# Antibody Fv swaps against a Salmonella transmembrane regulator

Target, a transmembrane regulator from Salmonella enterica I (possibly one domain of it): MSQNNYLIDKRVILDCERMTLSCAGESITISESERSLLIAFYEGLFKKDDLINYVWGRKGVVVSDASYYKLINQLRGSFDKIGLKGASVVTRPRVGVLLSVSIETVE

Starting Fv, numbered sequentially along each chain (H: heavy, L: light; target residues unprefixed): VH: DVQLVESGGGLVQPGGSRKLSCSASGFTFSNNQMHWVRQAPEKGLEWVAYILRGGNIGYYADTVKGRFTISRDDPKNTLFLQMTSLRSEDTAMYYCVRQYKGPDLREDYFWGQGTTLTVSS VL: DIVMTQATSSVPVTPGESVSISCRSSKSLENLNGDNRLYWFLQRPGQSPQLLIYRASNRASGVPDRFSGSGSGTAFTLTISRLEAEDVGVYYCMQNLDQRHTFGAGTKLELK

Computed backbone of the complex, before any changes:
Amino acid sequence: MSQNNYLIDKRVILDCERMTLSCAGESITISESERSLLIAFYEGLFKKDDLINYVWGRKGVVVSDASYYKLINQLRGSFDKIGLKGASVVTRPRVGVLLSVSIETVE
Amino acid sequence: DVQLVESGGGLVQPGGSRKLSCSASGFTFSNNQMHWVRQAPEKGLEWVAYILRGGNIGYYADTVKGRFTISRDDPKNTLFLQMTSLRSEDTAMYYCVRQYKGPDLREDYFWGQGTTLTVSS
Amino acid sequence: DIVMTQATSSVPVTPGESVSISCRSSKSLENLNGDNRLYWFLQRPGQSPQLLIYRASNRASGVPDRFSGSGSGTAFTLTISRLEAEDVGVYYCMQNLDQRHTFGAGTKLELK
């Protein structure tokens, strides 16, 4: 039941079950961690520790800061591939990371 | 229609424990952040805790941290608040609250009718 | 925690008048996306609270257009034009900027 899908920037569909981003007939696959990170942004999380806990900690997985920064860069790459611009994943030093585009549920 | 029905309140002695429940219907429970908010007699609203969707990550007010645990059972559409080390200051009406985030960035908060907890010797 | 300050006194009102209620926060409620995370709730006598305004200026579903919200940063106002008898009750502002939420103390509107 919890397979909610999301609409990003009012044009890109995140399909949580298939783990894809799609737009205008094009589709790419993203990782489970990328899916979790996008959902964390939807939940309103932006601080590094909260994002790490959501993506990994709640599943009992401990990761390094390097893994976190790698995931951020991975998501930027996926955004570039589907036309969302990697710059939409914005790092604010000493504050956190956020999306500069909307993310909302699809009903 | 969205319905939230709280239960489990009543009279408890200081130092005691109590588990509140909230039965939810009329929406996809697993897709929502859920909150507990309380209101002491003749007082204002105080946020107590909320829980993220999809997991057991909860956030708490300082006044209850370490004593209260928020949890959810998504298959049963139920929200819980496990309370321990209860104090007279915990006496309040406890509301179950659904935080709705919908299309076009619309938001709403849907409140149950509350259940009363009285902590008294 | 972010402290939310409202007038805590009762404000006597008469149906048909316009009323404004103020709320101030101890720090800016503007998040990283530029949204002001300020919310207004009404609790009518004997009822559960209901949301009136989300993100400072947006009316929740079903809320009459006589309710409007304004402000940004640390200072916010709820305005009720053409007040009706059913609008009496306690008005609370709330912030959800961080994971730890806080309410103001409430402003009571009651008929003269």
């Amino acid at each position: 039941m919890s397979q909610n899908n999301y609409l990003i920037d009012k044009r890109v569909i995140l399909d949580c079950e298939r783990m894809t981003l799609s737009c205008a007939g094009e589709s790419i696959t993203i990782s489970e961690s990328e899916r979790s990170l996008l959902i964390a942004f939807y939940e309103g999380l932006f601080k590094k520790d909260d994002l790490i806990n959501y993506v990994w900690g709640r599943k009992g997985v401990v990761v390094s800061d390097a893994s976190y920064y790698k995931l951020i860069n991975q998501l930027r790459g996926s955004f570039d591939k589907i036309g969302l611009k990697g710059a939409s994943v914005v790092t604010r030093p000493r504050v956190g990371v956020l999306l500069s585009v909307s993310i909302e549920t699809v009903e | 229609d969205v319905q939230l029905v709280e239960s489990g309140g009543g009279l408890v002695q200081p130092g005691g424990s109590r588990k509140l429940s909230c039965s939810a219907s009329g929406f996809t429970f697993s897709n929502n952040q859920m909150h507990w908010v309380r209101q002491a007699p003749e007082k204002g609203l105080e946020w107590v805790a909320y829980i993220l969707r999809g997991g057991n990550i909860g956030y708490y007010a300082d006044t209850v941290k370490g004593r209260f645990t928020i949890s959810r059972d998504d298959p049963k559409n139920t929200l819980f608040l496990q309370m321990t080390s209860l104090r007279s200051e915990d006496t309040a009406m406890y509301y179950c609250v659904r935080q709705y985030k919908g299309p076009d960035l619309r938001e709403d908060y849907f409140w149950g009718q509350g259940t009363t907890l009285t902590v008294s010797s | 925690d972010i402290v939310m300050t409202q007038a805590t006194s009762s404000v006597p009102v008469t149906p048909g008048e316009s009323v404004s209620i103020s709320c101030r926060s101890s720090k800016s409620l503007e998040n990283l996306n530029g949204d002001n995370r300020l919310y207004w709730f009404l609790q009518r006598p004997g009822q559960s609270p209901q949301l009136l305004i989300y993100r400072a200026s947006n009316r929740a579903s079903g809320v009459p257009d006589r309710f409007s919200g304004s402000g940004s940063g640390t200072a916010f106002t709820l305005t009720i034009s053409r007040l009706e008898a059913e609008d009496v009750g306690v008005y609370y502002c709330m912030q959800n900027l961080d994971q730890r939420h806080t309410f103001g103390a409430g402003t009571k509107l009651e008929l003269k």

All structures and binding effects described here were predicted by computation, and none was measured.

## 1. Candidate H:p.Arg53Phe/H:p.Ile57Glu

Within CDR-H2, the H:p.Arg53Phe/H:p.Ile57Glu change sharply decreased predicted affinity. H:Arg53 had formed a salt bridge with target Glu43 and a hydrogen bond to Tyr6, while H:Ile57 had rested against Asn53, Tyr54 and Arg58. No reliable pose emerged. Phenylalanine cannot supply those polar bonds, and glutamate probably packed less well than isoleucine, but the effects were not separated.

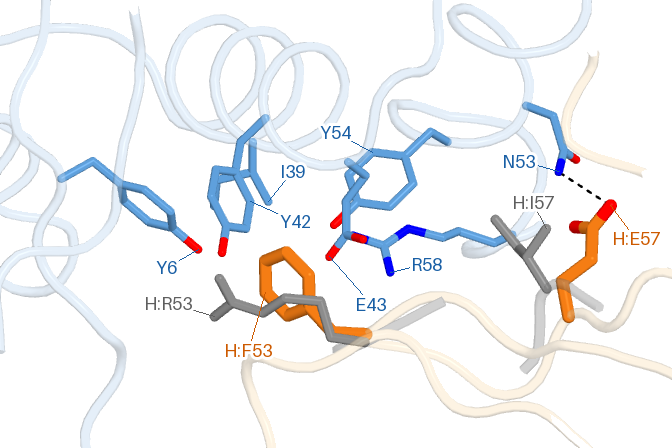
H:p.Arg53Phe/H:p.Ile57Glu, with old side chains gray, new ones orange, and target residues including Tyr6, Glu43, Tyr54 and Arg58 blue. Throughout, dashed lines are the polar contacts of just the one model drawn; the text follows the consensus of the predictions, so the two can differ.

## 2. Candidate H:p.Gly102Ser/L:p.Asn33Asp

Binding was modelled for H:p.Gly102Ser/L:p.Asn33Asp, which hurt it badly. H:Gly102 had only grazed target Glu104 and Thr105, whereas L:Asn33 had hydrogen-bonded to the Leu99 backbone. The candidate could not be placed confidently. Serine restricts backbone freedom and aspartate lacks asparagine's donor group, so either could have been responsible.

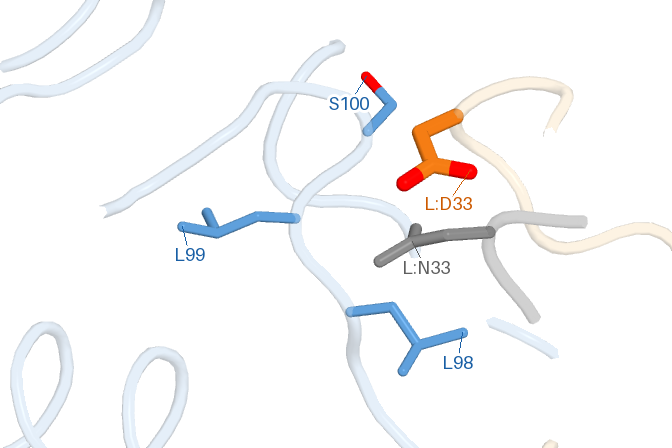
L:p.Asn33Asp beside target Leu98, Leu99 and Ser100.

## 3. Candidate H:p.Leu52Ile

Assessed the H:p.Leu52Ile variant; predicted verdict strongly detrimental. H:Leu52 had nestled against target Glu43, Leu45 and Tyr54, and its isomer yielded no dependable pose. Isoleucine is similarly hydrophobic but branches nearer the backbone, suggesting that this site was sensitive to shape.

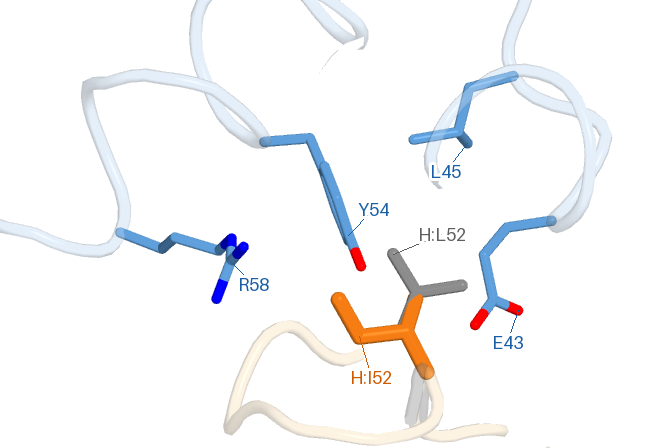
H:p.Leu52Ile laid onto the earlier design's pose, with target Glu43, Leu45, Tyr54 and Arg58.

## 4. Candidate H:p.Thr28Gly

Model output for H:p.Thr28Gly: severely impaired binding. H:Thr28 in CDR-H1 had merely brushed target Met1, and the new pose was uncertain. The contacts did not explain so large a loss, though glycine may have loosened the loop.

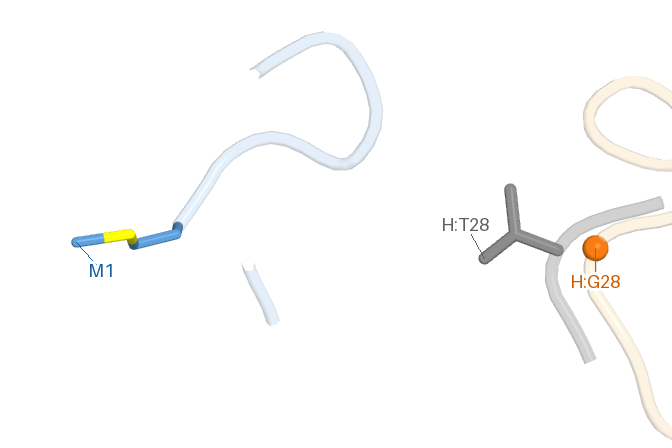
H:p.Thr28Gly beside target Met1.

## 5. Candidate H:p.Asn31Tyr

H:p.Asn31Tyr appeared highly detrimental to predicted binding. H:Asn31 in CDR-H1 had hydrogen-bonded to target Asn4, and the tyrosine version found no convincing placement. Losing that bond may have mattered in this background. The starting Fv remained the running best.

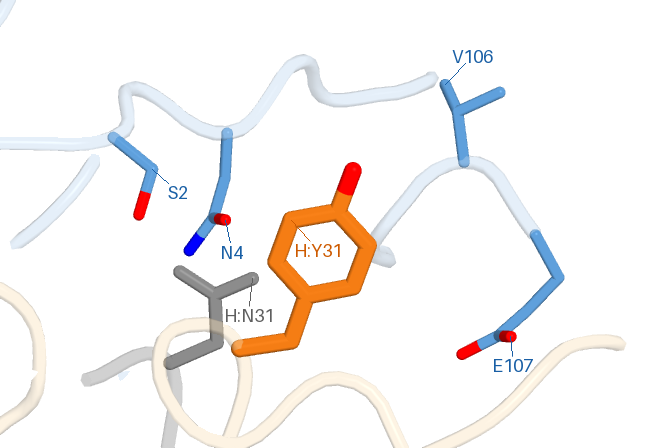
H:p.Asn31Tyr with target Ser2, Asn4, Val106 and Glu107.

## 6. Candidate H:p.Asp104Gly

Within CDR-H3, the H:p.Asp104Gly change greatly increased predicted affinity. H:Asp104 had made a salt bridge with target Lys10, but also sat close to the like charge of target Glu104. Glycine gave up the bridge and kept the backbone hydrogen bond to Glu104, while H:Asn56 gained contact with Arg58. Relief of repulsion, perhaps helped by a more flexible backbone, plausibly outweighed the lost attraction. This candidate became the running best.

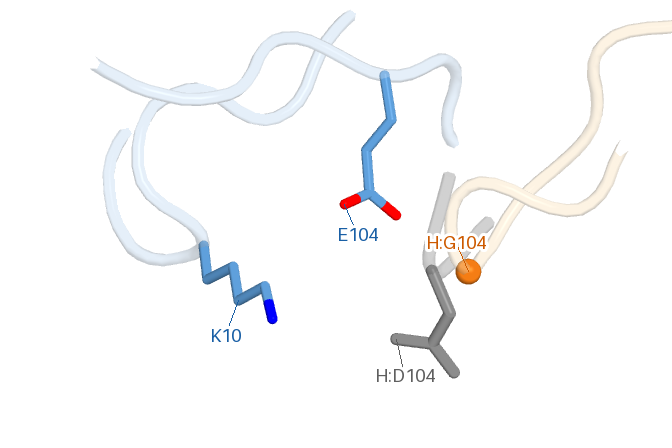
H:p.Asp104Gly with target Lys10 and Glu104.

## 7. Candidate H:p.Leu52Trp/H:p.Pro103Ser

Binding was computed for H:p.Leu52Trp/H:p.Pro103Ser, which hurt it severely. H:Leu52 had fitted against target Glu43, Leu45 and Tyr54, while H:Pro103 had skimmed Glu104 and Thr105. Without a trustworthy pose, the cause stayed open: tryptophan may have crowded its site, or serine may have relaxed CDR-H3.

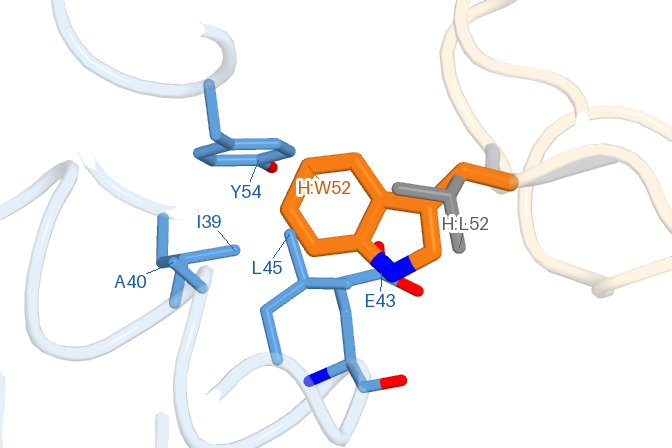
H:p.Leu52Trp laid onto the earlier design's pose, with target residues including Glu43, Leu45 and Tyr54.

## 8. Candidate H:p.Asn31Asp/H:p.Arg53Pro

Assessed the H:p.Asn31Asp/H:p.Arg53Pro variant; predicted verdict strongly detrimental. In the running best, H:Asn31 only grazed target Ser2, while H:Arg53 bonded to Tyr6 and Glu43 and leaned on Tyr42. The new complex was poorly defined. Proline cannot replace arginine's bonds and may have distorted CDR-H2, although the aspartate could also have contributed.

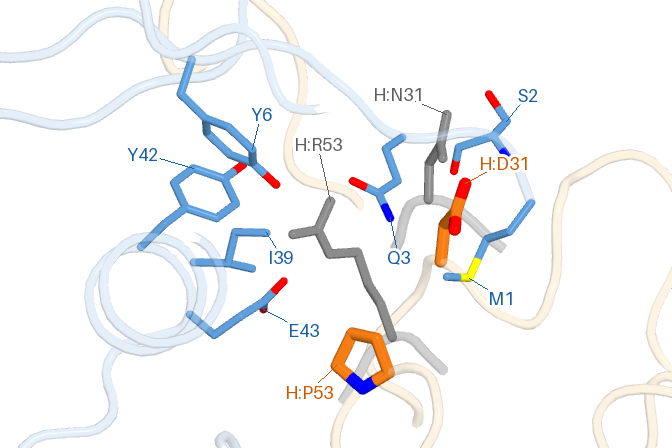
H:p.Asn31Asp/H:p.Arg53Pro with target residues including Ser2, Tyr6, Tyr42 and Glu43.

## 9. Candidate L:p.Gln99Thr

Model output for L:p.Gln99Thr: essentially unaltered binding. L:Gln99 in CDR-L3 had hydrogen-bonded to the target Gly44 backbone and lain against Leu45. The shorter threonine only brushed those residues and Asp50, and H:Ile57 lost contact with Asn53. These interactions seemed dispensable here, but the swap was not carried forward.

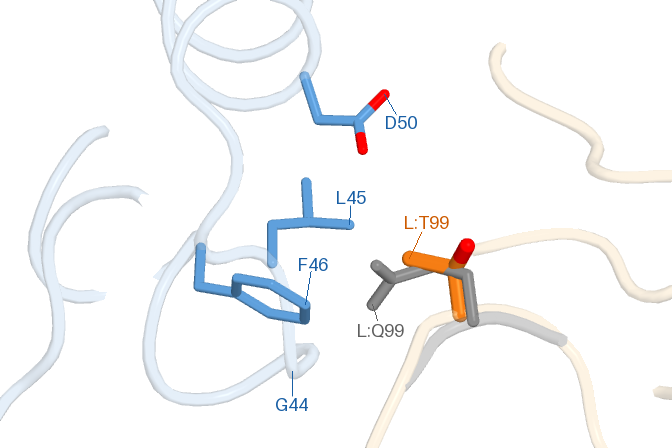
L:p.Gln99Thr with target Gly44, Leu45, Phe46 and Asp50.

## 10. Candidate L:p.Asp35Ile

L:p.Asp35Ile appeared very detrimental to predicted binding. Neither residue at this CDR-L1 position made lasting contact with the target. Elsewhere, H:Tyr59 lost its packing with Leu45 and L:Leu32 with Val90, although H:Ile57 gained Arg58. The damage was presumably indirect, perhaps because a branched hydrophobic residue altered the loop's shape.

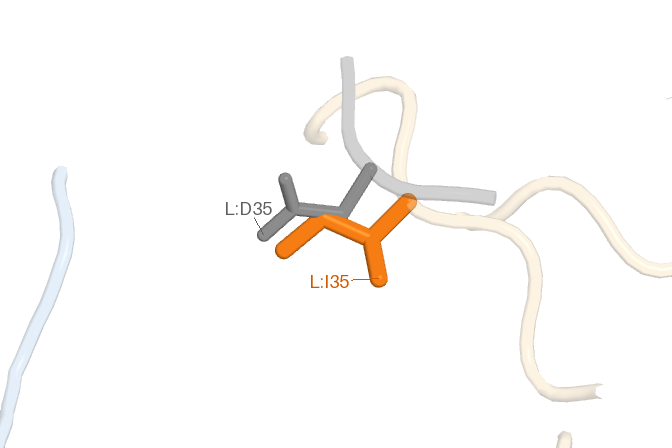
L:p.Asp35Ile, with no target residue near enough to draw.

## 11. Candidate L:p.Leu97Tyr

Within CDR-L3, the L:p.Leu97Tyr change increased predicted affinity. Both side chains touched target Phe46 only lightly, so local contacts did not explain the gain. Across the interface, H:Ile57 picked up Arg58 and H:Pro103 picked up Glu107, while H:Leu52 lost packing with Leu45 and H:Arg53 with Glu43. The larger ring may have subtly reseated the Fv. The swap joined H:p.Asp104Gly in the running best.

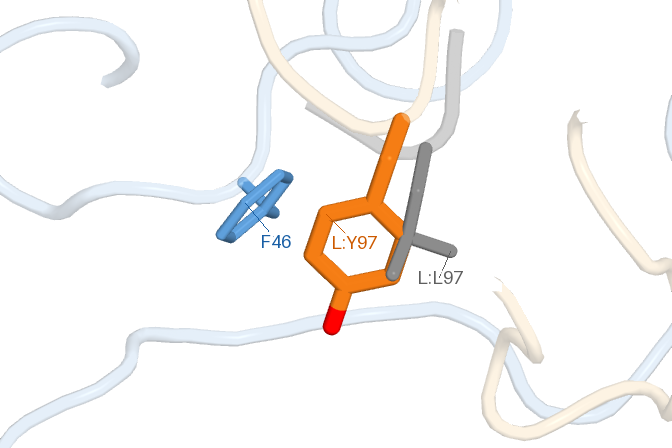
L:p.Leu97Tyr beside target Phe46.

## 12. Candidate H:p.Asn31Asp/L:p.Gln99Thr

Binding was modelled for H:p.Asn31Asp/L:p.Gln99Thr, which hurt it. H:Asn31 had grazed target Ser2 and Asn4, and aspartate grazed only Asn4. Threonine again surrendered the Gly44 hydrogen bond and close contact with Leu45, while L:Asp98 stopped packing against Phe46. Threonine's earlier neutrality cast suspicion on H:Asp31 or the combination, but the background had since changed.

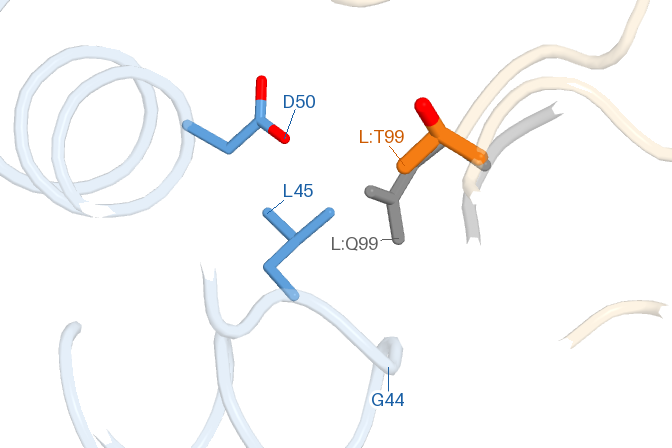
L:p.Gln99Thr with target Gly44, Leu45 and Asp50.

## 13. Candidate H:p.Pro103Thr/H:p.Arg106Lys

Assessed the H:p.Pro103Thr/H:p.Arg106Lys variant; predicted verdict heavily detrimental. H:Pro103 had rested on target Val106 and Glu107, and threonine retained only Glu107. Lysine lost H:Arg106's faint contact with Glu107, and H:Leu52 no longer packed against Glu43. Either proline's rigidity or arginine's reach may have helped position CDR-H3.

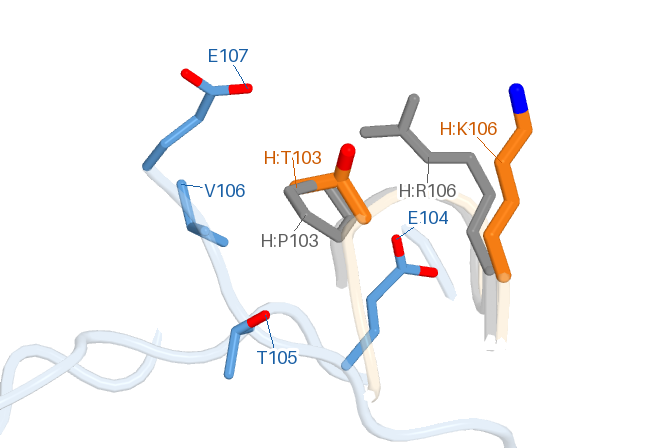
H:p.Pro103Thr/H:p.Arg106Lys with target Glu104, Thr105, Val106 and Glu107.

## 14. Candidate H:p.Leu52Phe/H:p.Asn56Ser

Model output for H:p.Leu52Phe/H:p.Asn56Ser: greatly impaired binding. Phenylalanine kept leucine's contacts with target Glu43 and Tyr54 and added Leu45, while serine, like asparagine, just reached Arg58. However, Tyr42 lost its packing with H:Arg53 and its hydrogen bond with the H:Lys101 backbone, and H:Pro103 lost Glu107. The bulkier ring may have displaced neighbouring loops, though serine's role was not isolated.

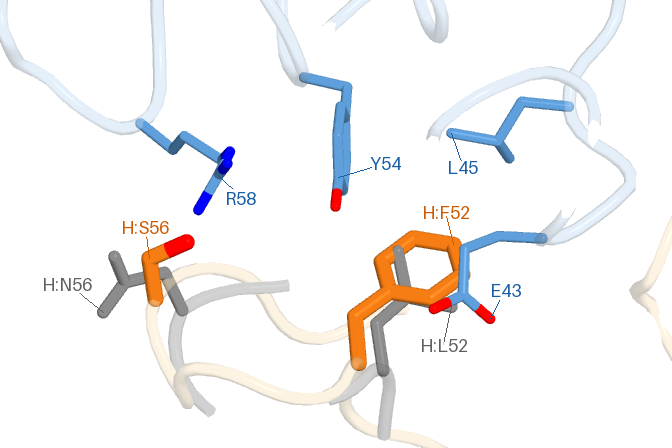
H:p.Leu52Phe/H:p.Asn56Ser with target Glu43, Leu45, Tyr54 and Arg58.

## 15. Candidate H:p.Asn31Tyr

H:p.Asn31Tyr appeared inconsequential for predicted binding this time and was not kept. H:Asn31 had only skimmed target Ser2 and Asn4, and tyrosine settled against Ser2. Unlike in candidate 5, there was no Asn4 hydrogen bond to lose, which may explain why the same swap fared differently.

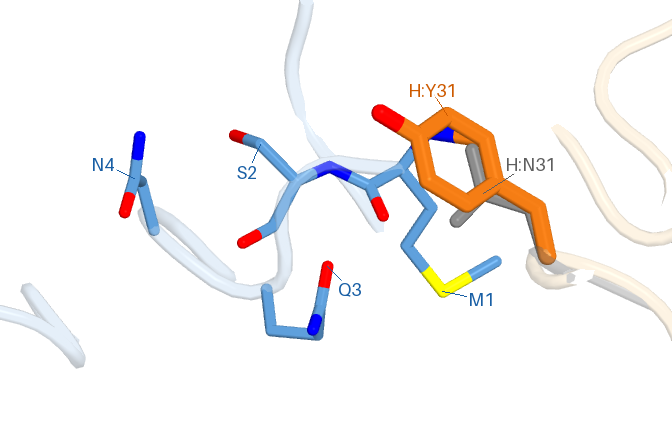
H:p.Asn31Tyr with target Met1, Ser2, Gln3 and Asn4.

## 16. Candidate L:p.Asn31Leu/L:p.Gly34Asn

Within CDR-L1, the L:p.Asn31Leu/L:p.Gly34Asn change increased predicted affinity. Neither original residue had engaged the target steadily. L:Leu31 now lay against Phe46 and hydrogen-bonded through its backbone to Arg92, while L:Asn34 remained unengaged. L:Tyr97 packed against Phe46 as L:Asp98 ceased to, L:Asn33 bonded to the Ser100 backbone, and H:Arg53 regained packing with Glu43. Better hydrophobic cover for Phe46 was a plausible cause, but neither swap was tested alone. Both were kept.

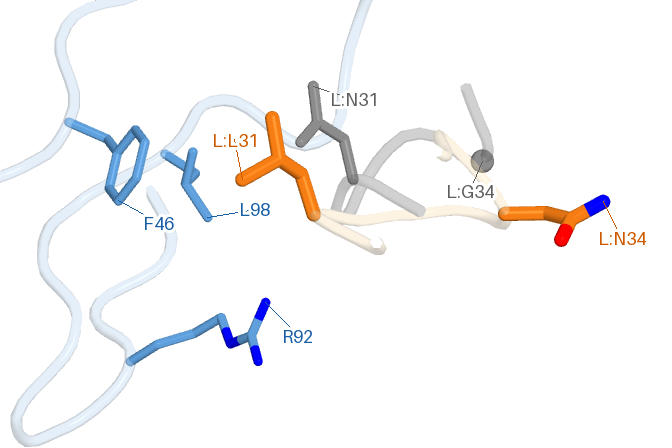
L:p.Asn31Leu/L:p.Gly34Asn with target Phe46, Arg92 and Leu98.

## The resulting design

Candidate 16 was the best overall, carrying H:p.Asp104Gly/L:p.Asn31Leu/L:p.Gly34Asn/L:p.Leu97Tyr. It was predicted to bind far better than the starting Fv, with a confidently modelled interface.

Final Fv: VH: DVQLVESGGGLVQPGGSRKLSCSASGFTFSNNQMHWVRQAPEKGLEWVAYILRGGNIGYYADTVKGRFTISRDDPKNTLFLQMTSLRSEDTAMYYCVRQYKGPGLREDYFWGQGTTLTVSS VL: DIVMTQATSSVPVTPGESVSISCRSSKSLELLNNDNRLYWFLQRPGQSPQLLIYRASNRASGVPDRFSGSGSGTAFTLTISRLEAEDVGVYYCMQNYDQRHTFGAGTKLELK

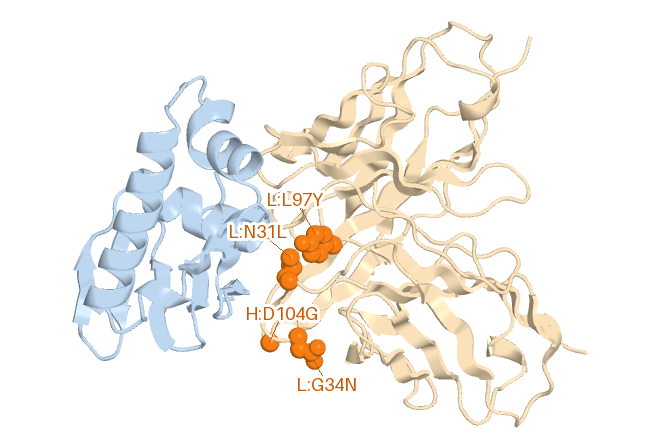
The whole final complex, with the target pale blue, the binder pale orange and side chains differing from the start as orange spheres.

## What this target wants from a binder

The predictions favored a polar anchor around target Glu43, which took a salt bridge from H:Arg53 and hydrogen bonds from H:Gln33, with H:Lys101 holding neighbouring Tyr42. Alongside it, they favored medium-sized aliphatic residues, H:Leu52 and H:Ile57, against Tyr54, and the final model kept H:Tyr59 against Leu45 and bonded to Asp50.

Near the target's acidic C-terminal stretch, they preferred uncharged H:Gly104, bonding through its backbone, with H:Pro103 retained. On the light chain, they favored hydrophobic and aromatic cover for Phe46 from L:Leu31 (introduced with L:Asn34) and L:Tyr97, plus the amide of L:Asn33 for the target backbone.

They argued against reshaping or enlarging H:Leu52, placing an acid beside target Glu104 and, from paired swaps only, replacing H:Arg53 or H:Pro103. Sparse contact did not make a position safe to change: glycine for H:Thr28 and isoleucine for L:Asp35 both carried large predicted penalties.